The starting design is a 118-residue nanobody directed at a bacterial YokE-like PH domain-containing protein. All structures and outcomes here are computed predictions, and none has been measured in an experiment.

Target: MIPRSCKAYYYGGLPFKGTRRKGRLWVEGETLCFNVQEGKGGEKIDLRIPFSKMEKIFLTRDNYYGTDTTLFNLTFQDEDGESFTLRFAPVAIIPRRRIALQKRWFDYLASLISSGGNVSPLSTR

Starting design: EVQLQASGGGLVQPGGSLRLSCAASGIPEGFKAMSWYRQAPGKQREVVATIVTEFVKSYQDSVEGRFTISRDMAKNTVYLQMNSLKPEDTAVYFCNAVEGLGTPEEYWGQGTQVTVSS

A model of the two together, with the target as the first chain:
Amino acid sequence: MIPRSCKAYYYGGLPFKGTRRKGRLWVEGETLCFNVQEGKGGEKIDLRIPFSKMEKIFLTRDNYYGTDTTLFNLTFQDEDGESFTLRFAPVAIIPRRRIALQKRWFDYLASLISSGGNVSPLSTR
Amino acid sequence: EVQLQASGGGLVQPGGSLRLSCAASGIPEGFKAMSWYRQAPGKQREVVATIVTEFVKSYQDSVEGRFTISRDMAKNTVYLQMNSLKPEDTAVYFCNAVEGLGTPEEYWGQGTQVTVSS
Repeated sequence: MIPRSCKAYYYGGLPFKGTRRKGRLWVEGETLCFNVQEGKGGEKIDLRIPFSKMEKIFLTRDNYYGTDTTLFNLTFQDEDGESFTLRFAPVAIIPRRRIALQKRWFDYLASLISSGGNVSPLSTR
Repeated sequence: EVQLQASGGGLVQPGGSLRLSCAASGIPEGFKAMSWYRQAPGKQREVVATIVTEFVKSYQDSVEGRFTISRDMAKNTVYLQMNSLKPEDTAVYFCNAVEGLGTPEEYWGQGTQVTVSS
């Protein structure tokens, strides 16, 4: 089941400055998409990671401004085989909905990596 | 020695197109990120676009949809395709590169002038 588009925070792992930057996370075809806003009308980050390039996903717990945060760590290869790790977290205001949302996203992404990149056709909910 | 060579600037009418190139040399492992900056007269230098990989790019809001950053890893060259140019895009454009995560050195090329005028 493909997760619905959601808000997410960027927490790092790429050579961009700043952490805990707001964005939107979704799936488009066989590609994980993440647009990350820069808060003052500045530069956006556009991530379009093919499922076939994803290597590993795991969770870590970090503390940001006194708040424990569960972070997704997605490792992927670029076009030349260099590995990068994207650190992010799907978010929702209501904690129970956030937990369910994060479980859905993690289970989905993990299933893609375990099956070697096999994917079902996109299904909108 | 690290060298960044920017080229492709020129004079163009509004609505026109230009393609900037930045060739990099002198780094054994290559760069982790490459960017285009621009500086208009009397203004501060600002980032226009950044490429980390073909899957990870960044654009300033004012150029999104009009400019495209890309790279040729075999040549350590980054490109900026600039379409639908406006007079406000007039500036000196500079390329920038960031070496490795362990040694976050920034390197700058010489600028290339882009002028958009009737």

Numbering runs sequentially along each chain, without an antibody scheme. The binder's CDR2 lies along a target strand, with Phe55, Lys57 and Tyr59 making backbone hydrogen bonds to target Arg48, Asp46 and Lys44. Binder Val52 and Val56 rest against target Phe16, while binder Lys32 and Arg71 form salt bridges with an acidic patch comprising target Asp78, Glu79 and Glu82.

Substitutions are always in the binder. Each design is built on and compared with the reference, the best design so far.

## Design 1

What does Thr53His/Ser58Gln do? Both positions are in CDR2: Thr53 touches target Asp78 and Phe84, while Ser58 touches target Phe16 and hydrogen-bonds to Glu43 and the Lys44 backbone.

Result: The design ranks far lower, with no reliable binding arrangement. Both new side chains are larger, so crowding is plausible at either site.

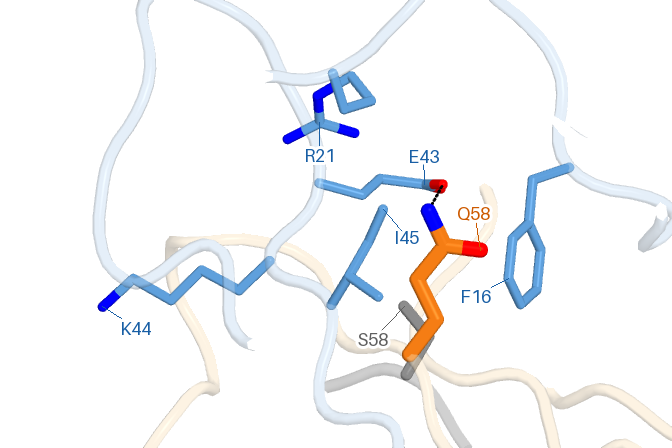
Ser58Gln near target Phe16, Glu43 and Lys44, with the old side chain gray, the new one orange and target residues blue. The close-ups each come from a single predicted structure, whose polar contacts are dashed; the text counts only contacts that most of the models share.

## Design 2

How does Ser58Asp/Tyr59Asn fare? Ser58 bonds to target Glu43, and Tyr59 pairs with the backbone of target Lys44.

Result: The predicted effect is negative. Asp58 loses the Glu43 bond and the Phe16 contact, Asn59 only grazes Lys44, and binder Glu64 loses its salt bridge to that lysine. An acid beside target Glu43 may be unwelcome.

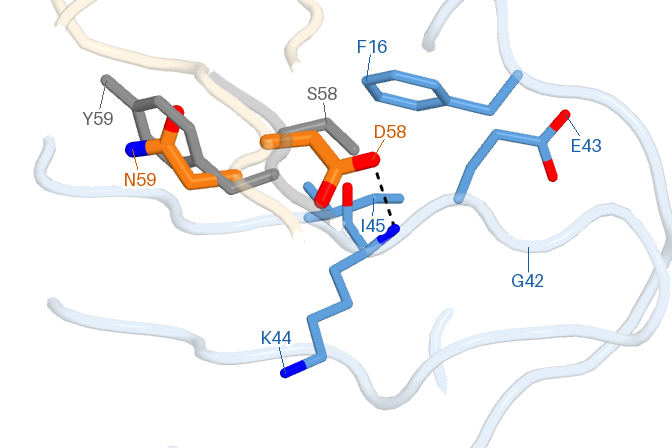
Ser58Asp/Tyr59Asn beside target Phe16, Glu43 and Lys44.

## Design 3

What happens with Lys57His/Ser58Phe? Lys57 pairs with the backbone of target Asp46, and Ser58 sits against target Phe16 and Glu43.

Result: This design falls far below the reference and cannot be placed with confidence. A ring at 58 may not fit, though the loss of positive charge near target Asp46 could also matter.

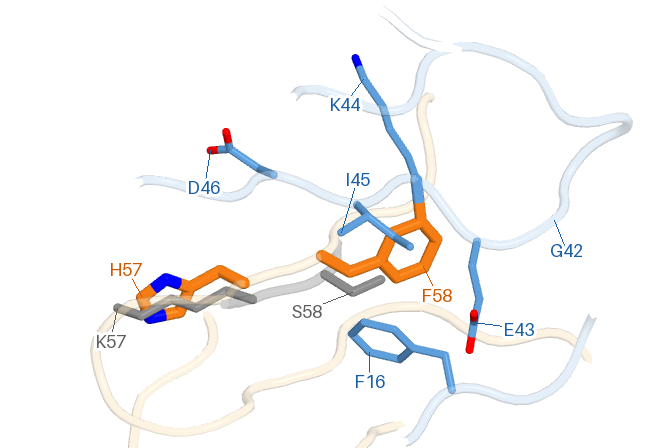
Lys57His/Ser58Phe near target Phe16, Glu43 and Asp46.

## Design 4

What follows from Gly30Arg/Phe55Tyr? Gly30, in CDR1, has no consistent target contact. Phe55 lies against target Ile49, Pro50, Lys53 and Asp78.

Result: The predicted effect is positive, and this becomes the reference. Arg30 forms salt bridges with target Asp78 and Glu82, while Tyr55 keeps the old ring's contacts. Charge pairing is the likelier explanation, although neither substitution is tested alone.

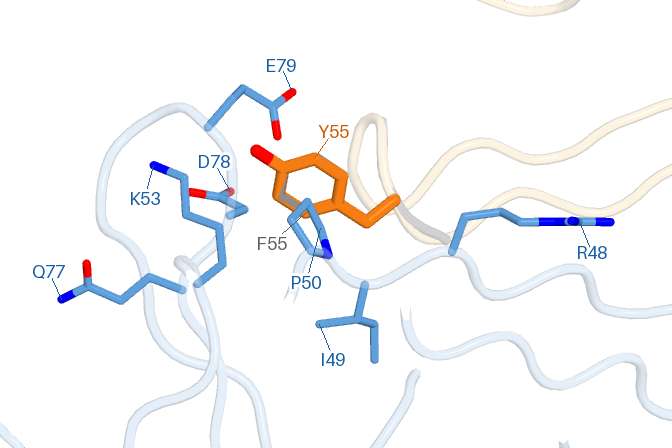
Phe55Tyr among target Ile49, Pro50, Lys53 and Asp78.

## Design 5

How does Thr50Ala/Thr53Ala compare? These CDR2 threonines touch target Phe16 and Phe84 respectively, and Thr50 hydrogen-bonds to target Glu43.

Result: It ranks far lower, and its position on the target is uncertain. Alanine lacks both the hydroxyl and the branch of threonine, so polar and nonpolar contacts probably suffer together.

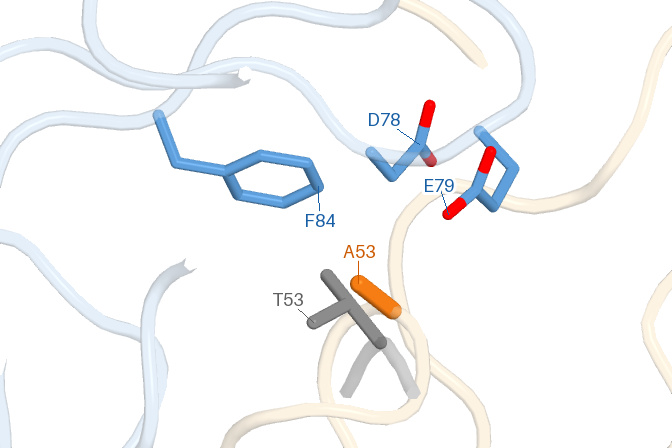
Thr53Ala near target Asp78, Glu79 and Phe84.

## Design 6

What comes of Thr53Met/Tyr55Glu? Thr53 meets target Asp78 and Phe84, and Tyr55 spans target Pro50, Lys53 and Asp78.

Result: The predicted effect is strongly negative, leaving no dependable model of the complex. Glu55 trades a ring for a negative charge near acidic target residues, and Met53 may be too long.

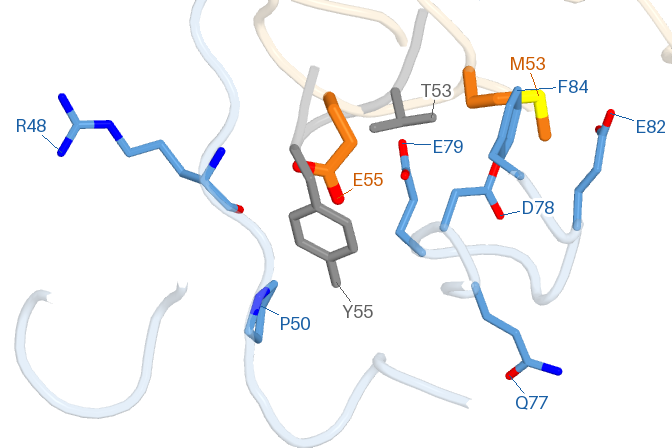
Thr53Met/Tyr55Glu laid onto the reference's pose, near target Pro50, Asp78 and Phe84.

## Design 7

Where does Ala33Tyr/Ser58Ala land? Ala33, in CDR1, touches target Pro15. Ser58 contacts target Phe16 and Ile45 and bonds to Glu43.

Result: It ranks higher, and both substitutions are carried forward. Tyr33 stays against Pro15, and Ala58 still touches Phe16 and Glu43. Binder Thr50 gains a backbone hydrogen bond with target Glu43, although binder Lys32 loses its salt bridge. The serine hydroxyl appears dispensable, and a tyrosine ring may cover proline better.

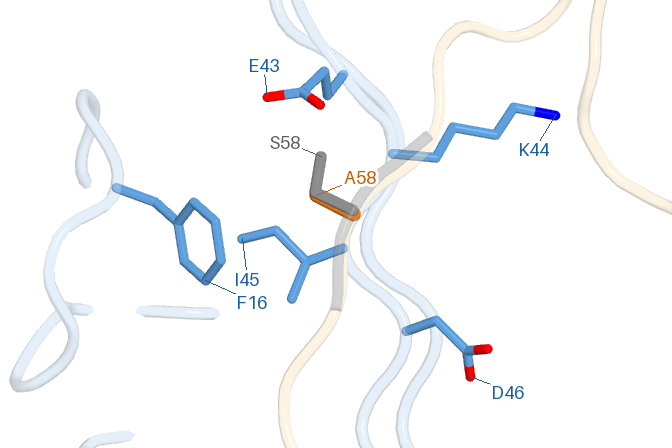
Ser58Ala beside target Phe16, Glu43 and Ile45.

## Design 8

What is the effect of Thr53Ser/Gly100Leu? Thr53 touches target Asp78 and Phe84, whereas Gly100, in CDR3, makes no lasting contact.

Result: The design ranks lower. Ser53 no longer reaches Phe84, binder Arg71 loses its salt bridge to Asp78, and Leu100 finds no stable partner. This suggests that threonine's methyl group helps, though an indirect effect of Leu100 remains possible.

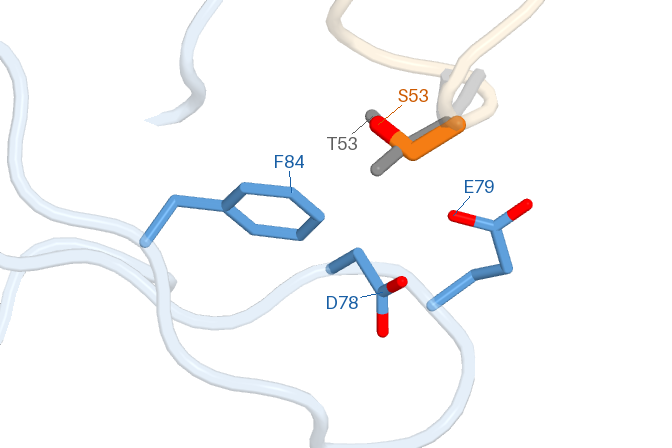
Thr53Ser near target Asp78, Glu79 and Phe84.

## Design 9

How does the binder respond to Thr53Phe/Glu54Tyr? Thr53 sits against target Phe84. Glu54 makes a backbone hydrogen bond with target Glu79, despite their like charges.

Result: The ranking drops steeply, and no trustworthy arrangement emerges. Two neighbouring rings may overfill this part of CDR2, outweighing any relief from repulsion.

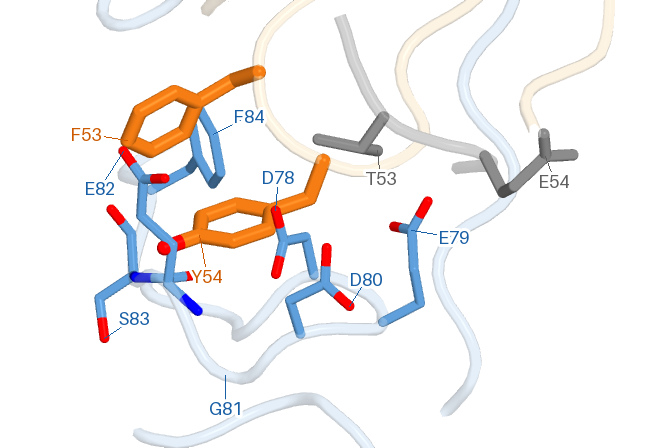
Thr53Phe/Glu54Tyr laid onto the reference's pose, near target Asp78, Glu79 and Phe84.

## Design 10

What does Arg30His/Tyr33Ser/Val56Lys do? Arg30 pairs with target Asp78, Asp80 and Glu82, and Tyr33 touches target Pro15. Val56, in CDR2, nestles among target Phe16, Leu47 and Phe76.

Result: A large negative effect is predicted, with the binder's placement unresolved. Lysine would put a charge among nonpolar residues, while the other substitutions probably weaken the salt bridges and the proline contact. Any of these could contribute.

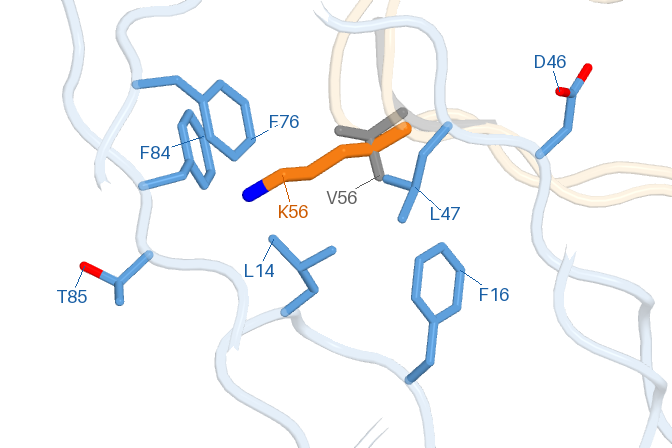
Val56Lys laid onto the reference's pose, among target Phe16, Leu47 and Phe76.

## Design 11

What about Thr50Ile/Tyr59Gly? Thr50 hydrogen-bonds to target Glu43, while Tyr59 pairs with target Lys44 and touches Asp46.

Result: The reference ranks higher than this design. Ile50 loses the Glu43 bonds and only brushes target Phe16. Gly59 keeps its backbone bond, but the Asp46 contact and binder Glu64's salt bridge disappear. The hold on the target strand probably loosens.

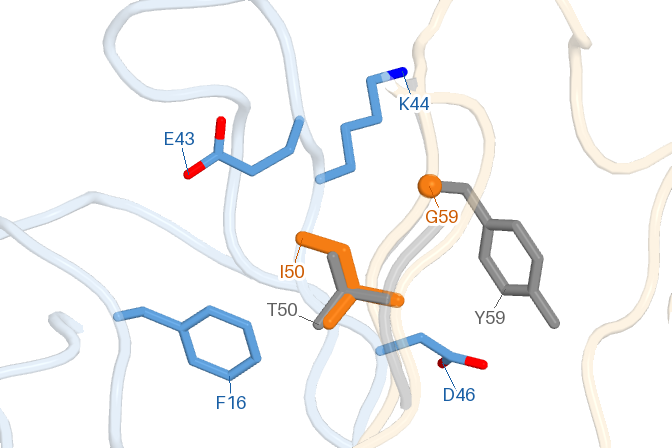
Thr50Ile/Tyr59Gly near target Phe16, Glu43, Lys44 and Asp46.

## Design 12

How does Lys32Asn/Val56Ala/Leu101Gly fare? Lys32 touches target Pro15, and Val56 touches target Phe16, Leu47 and Phe76. Leu101, in CDR3, has no consistent contact in the reference.

Result: The predicted effect is positive, making this the new reference. Asn32 keeps Pro15, Ala56 retains only Phe16, and Gly101 remains without a partner. Binder Arg30 also loses its salt bridge to target Asp80. The contacts do not explain the gain.

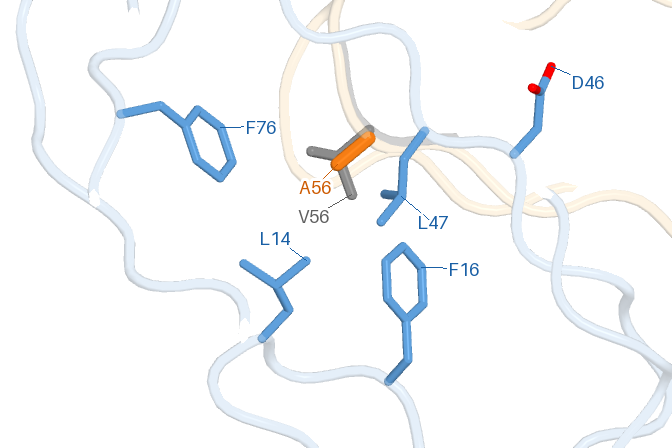
Val56Ala near target Phe16, Leu47 and Phe76.

## Design 13

What happens with Glu54Asn/Ala56Ser? Glu54 lies against the similarly charged target Glu79, and Ala56 touches target Phe16.

Result: The design ranks lower, even though Asn54 adds a hydrogen bond to Glu79. Ser56 still touches Phe16, but its hydroxyl may suit these nonpolar surroundings poorly. Binder Asp61 also comes close to target Glu38, a possible repulsion.

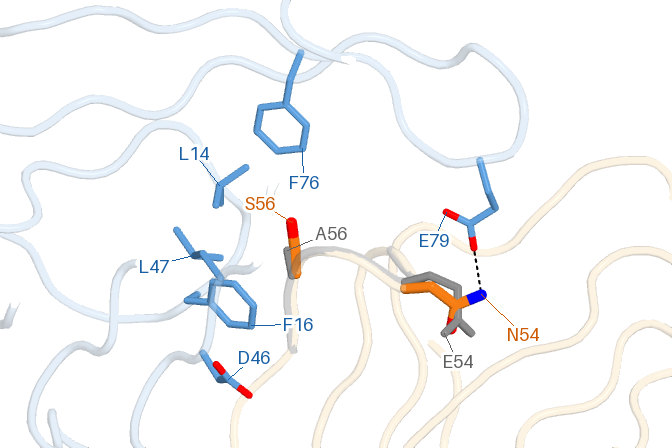
Glu54Asn/Ala56Ser near target Phe16, Leu47, Phe76 and Glu79.

## Design 14

How does Tyr55Leu/Ala58Arg compare? Tyr55 covers target Ile49, Pro50, Lys53, Asp78 and Glu79. Ala58 touches target Phe16 and Glu43.

Result: The predicted effect is strongly negative. Leu55 gains target Phe76 but loses Ile49 and Glu79. Arg58 forms a salt bridge with target Glu38, yet binder Thr50 loses its bonds to Glu43. The long arginine may disturb its neighbours at a cost the new bridge cannot repay.

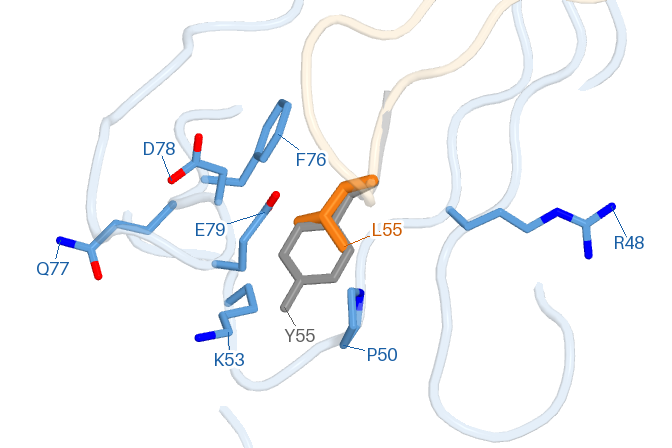
Tyr55Leu among target Pro50, Lys53, Phe76 and Asp78.

## Design 15

What follows from Tyr55Val/Tyr59Arg? Tyr55 spreads across target Pro50 and the acidic patch, and both tyrosines make backbone bonds to the target strand.

Result: This design ranks far lower. Both backbone bonds survive, and Arg59 adds a salt bridge to target Asp46. Val55, however, loses target Ile49, Lys53, Asp78 and Glu79, suggesting that a short side chain cannot replace the ring.

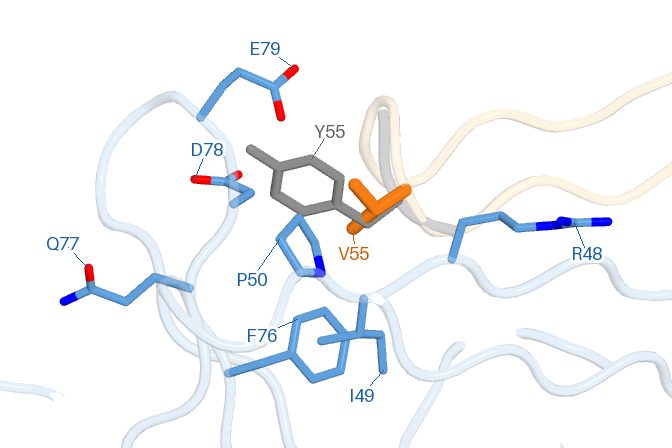
Tyr55Val near target Arg48, Pro50, Phe76 and Asp78.

## The best design and what the target favors

Design 12 is the best overall. It ranks far higher than the start and has a confidently predicted interface, carrying Gly30Arg/Lys32Asn/Ala33Tyr/Phe55Tyr/Val56Ala/Ser58Ala/Leu101Gly.

Final design: EVQLQASGGGLVQPGGSLRLSCAASGIPERFNYMSWYRQAPGKQREVVATIVTEYAKAYQDSVEGRFTISRDMAKNTVYLQMNSLKPEDTAVYFCNAVEGGGTPEEYWGQGTQVTVSS

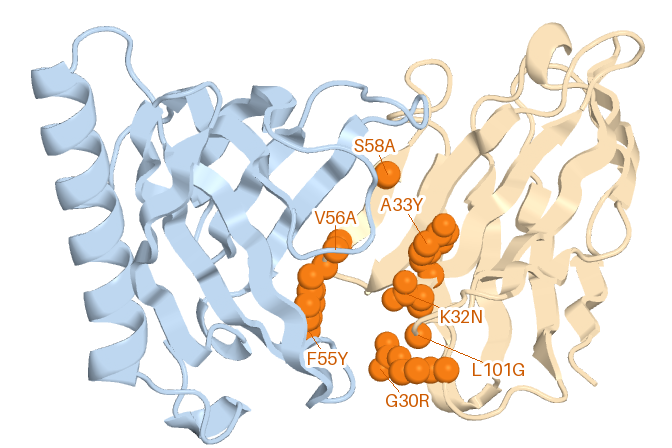
The final complex, with the target pale blue, the binder pale orange and side chains that differ from the start as orange spheres.

Because every design combines substitutions, preferences at single positions are inferences. The predictions favor a CDR2 that pairs with the target strand through binder positions 55, 57 and 59, with an aromatic ring at 55 and tyrosine retained at 59. Small nonpolar side chains at binder 56 and 58 suit the surface around target Phe16. Threonine is favored at binder 50, to bond with target Glu43, and at 53, to reach target Phe84.

Around this core, the favored design sets binder Arg30 and Arg71 against the acidic patch, Tyr33 against target Pro15, and Asp61 and Glu64 against target Lys44. The predictions argue against bulk at binder 53 or 58, polar or charged side chains at 56, an acid at 58, and removal of the ring at 55. A new salt bridge does not appear to make up for disrupting that fit.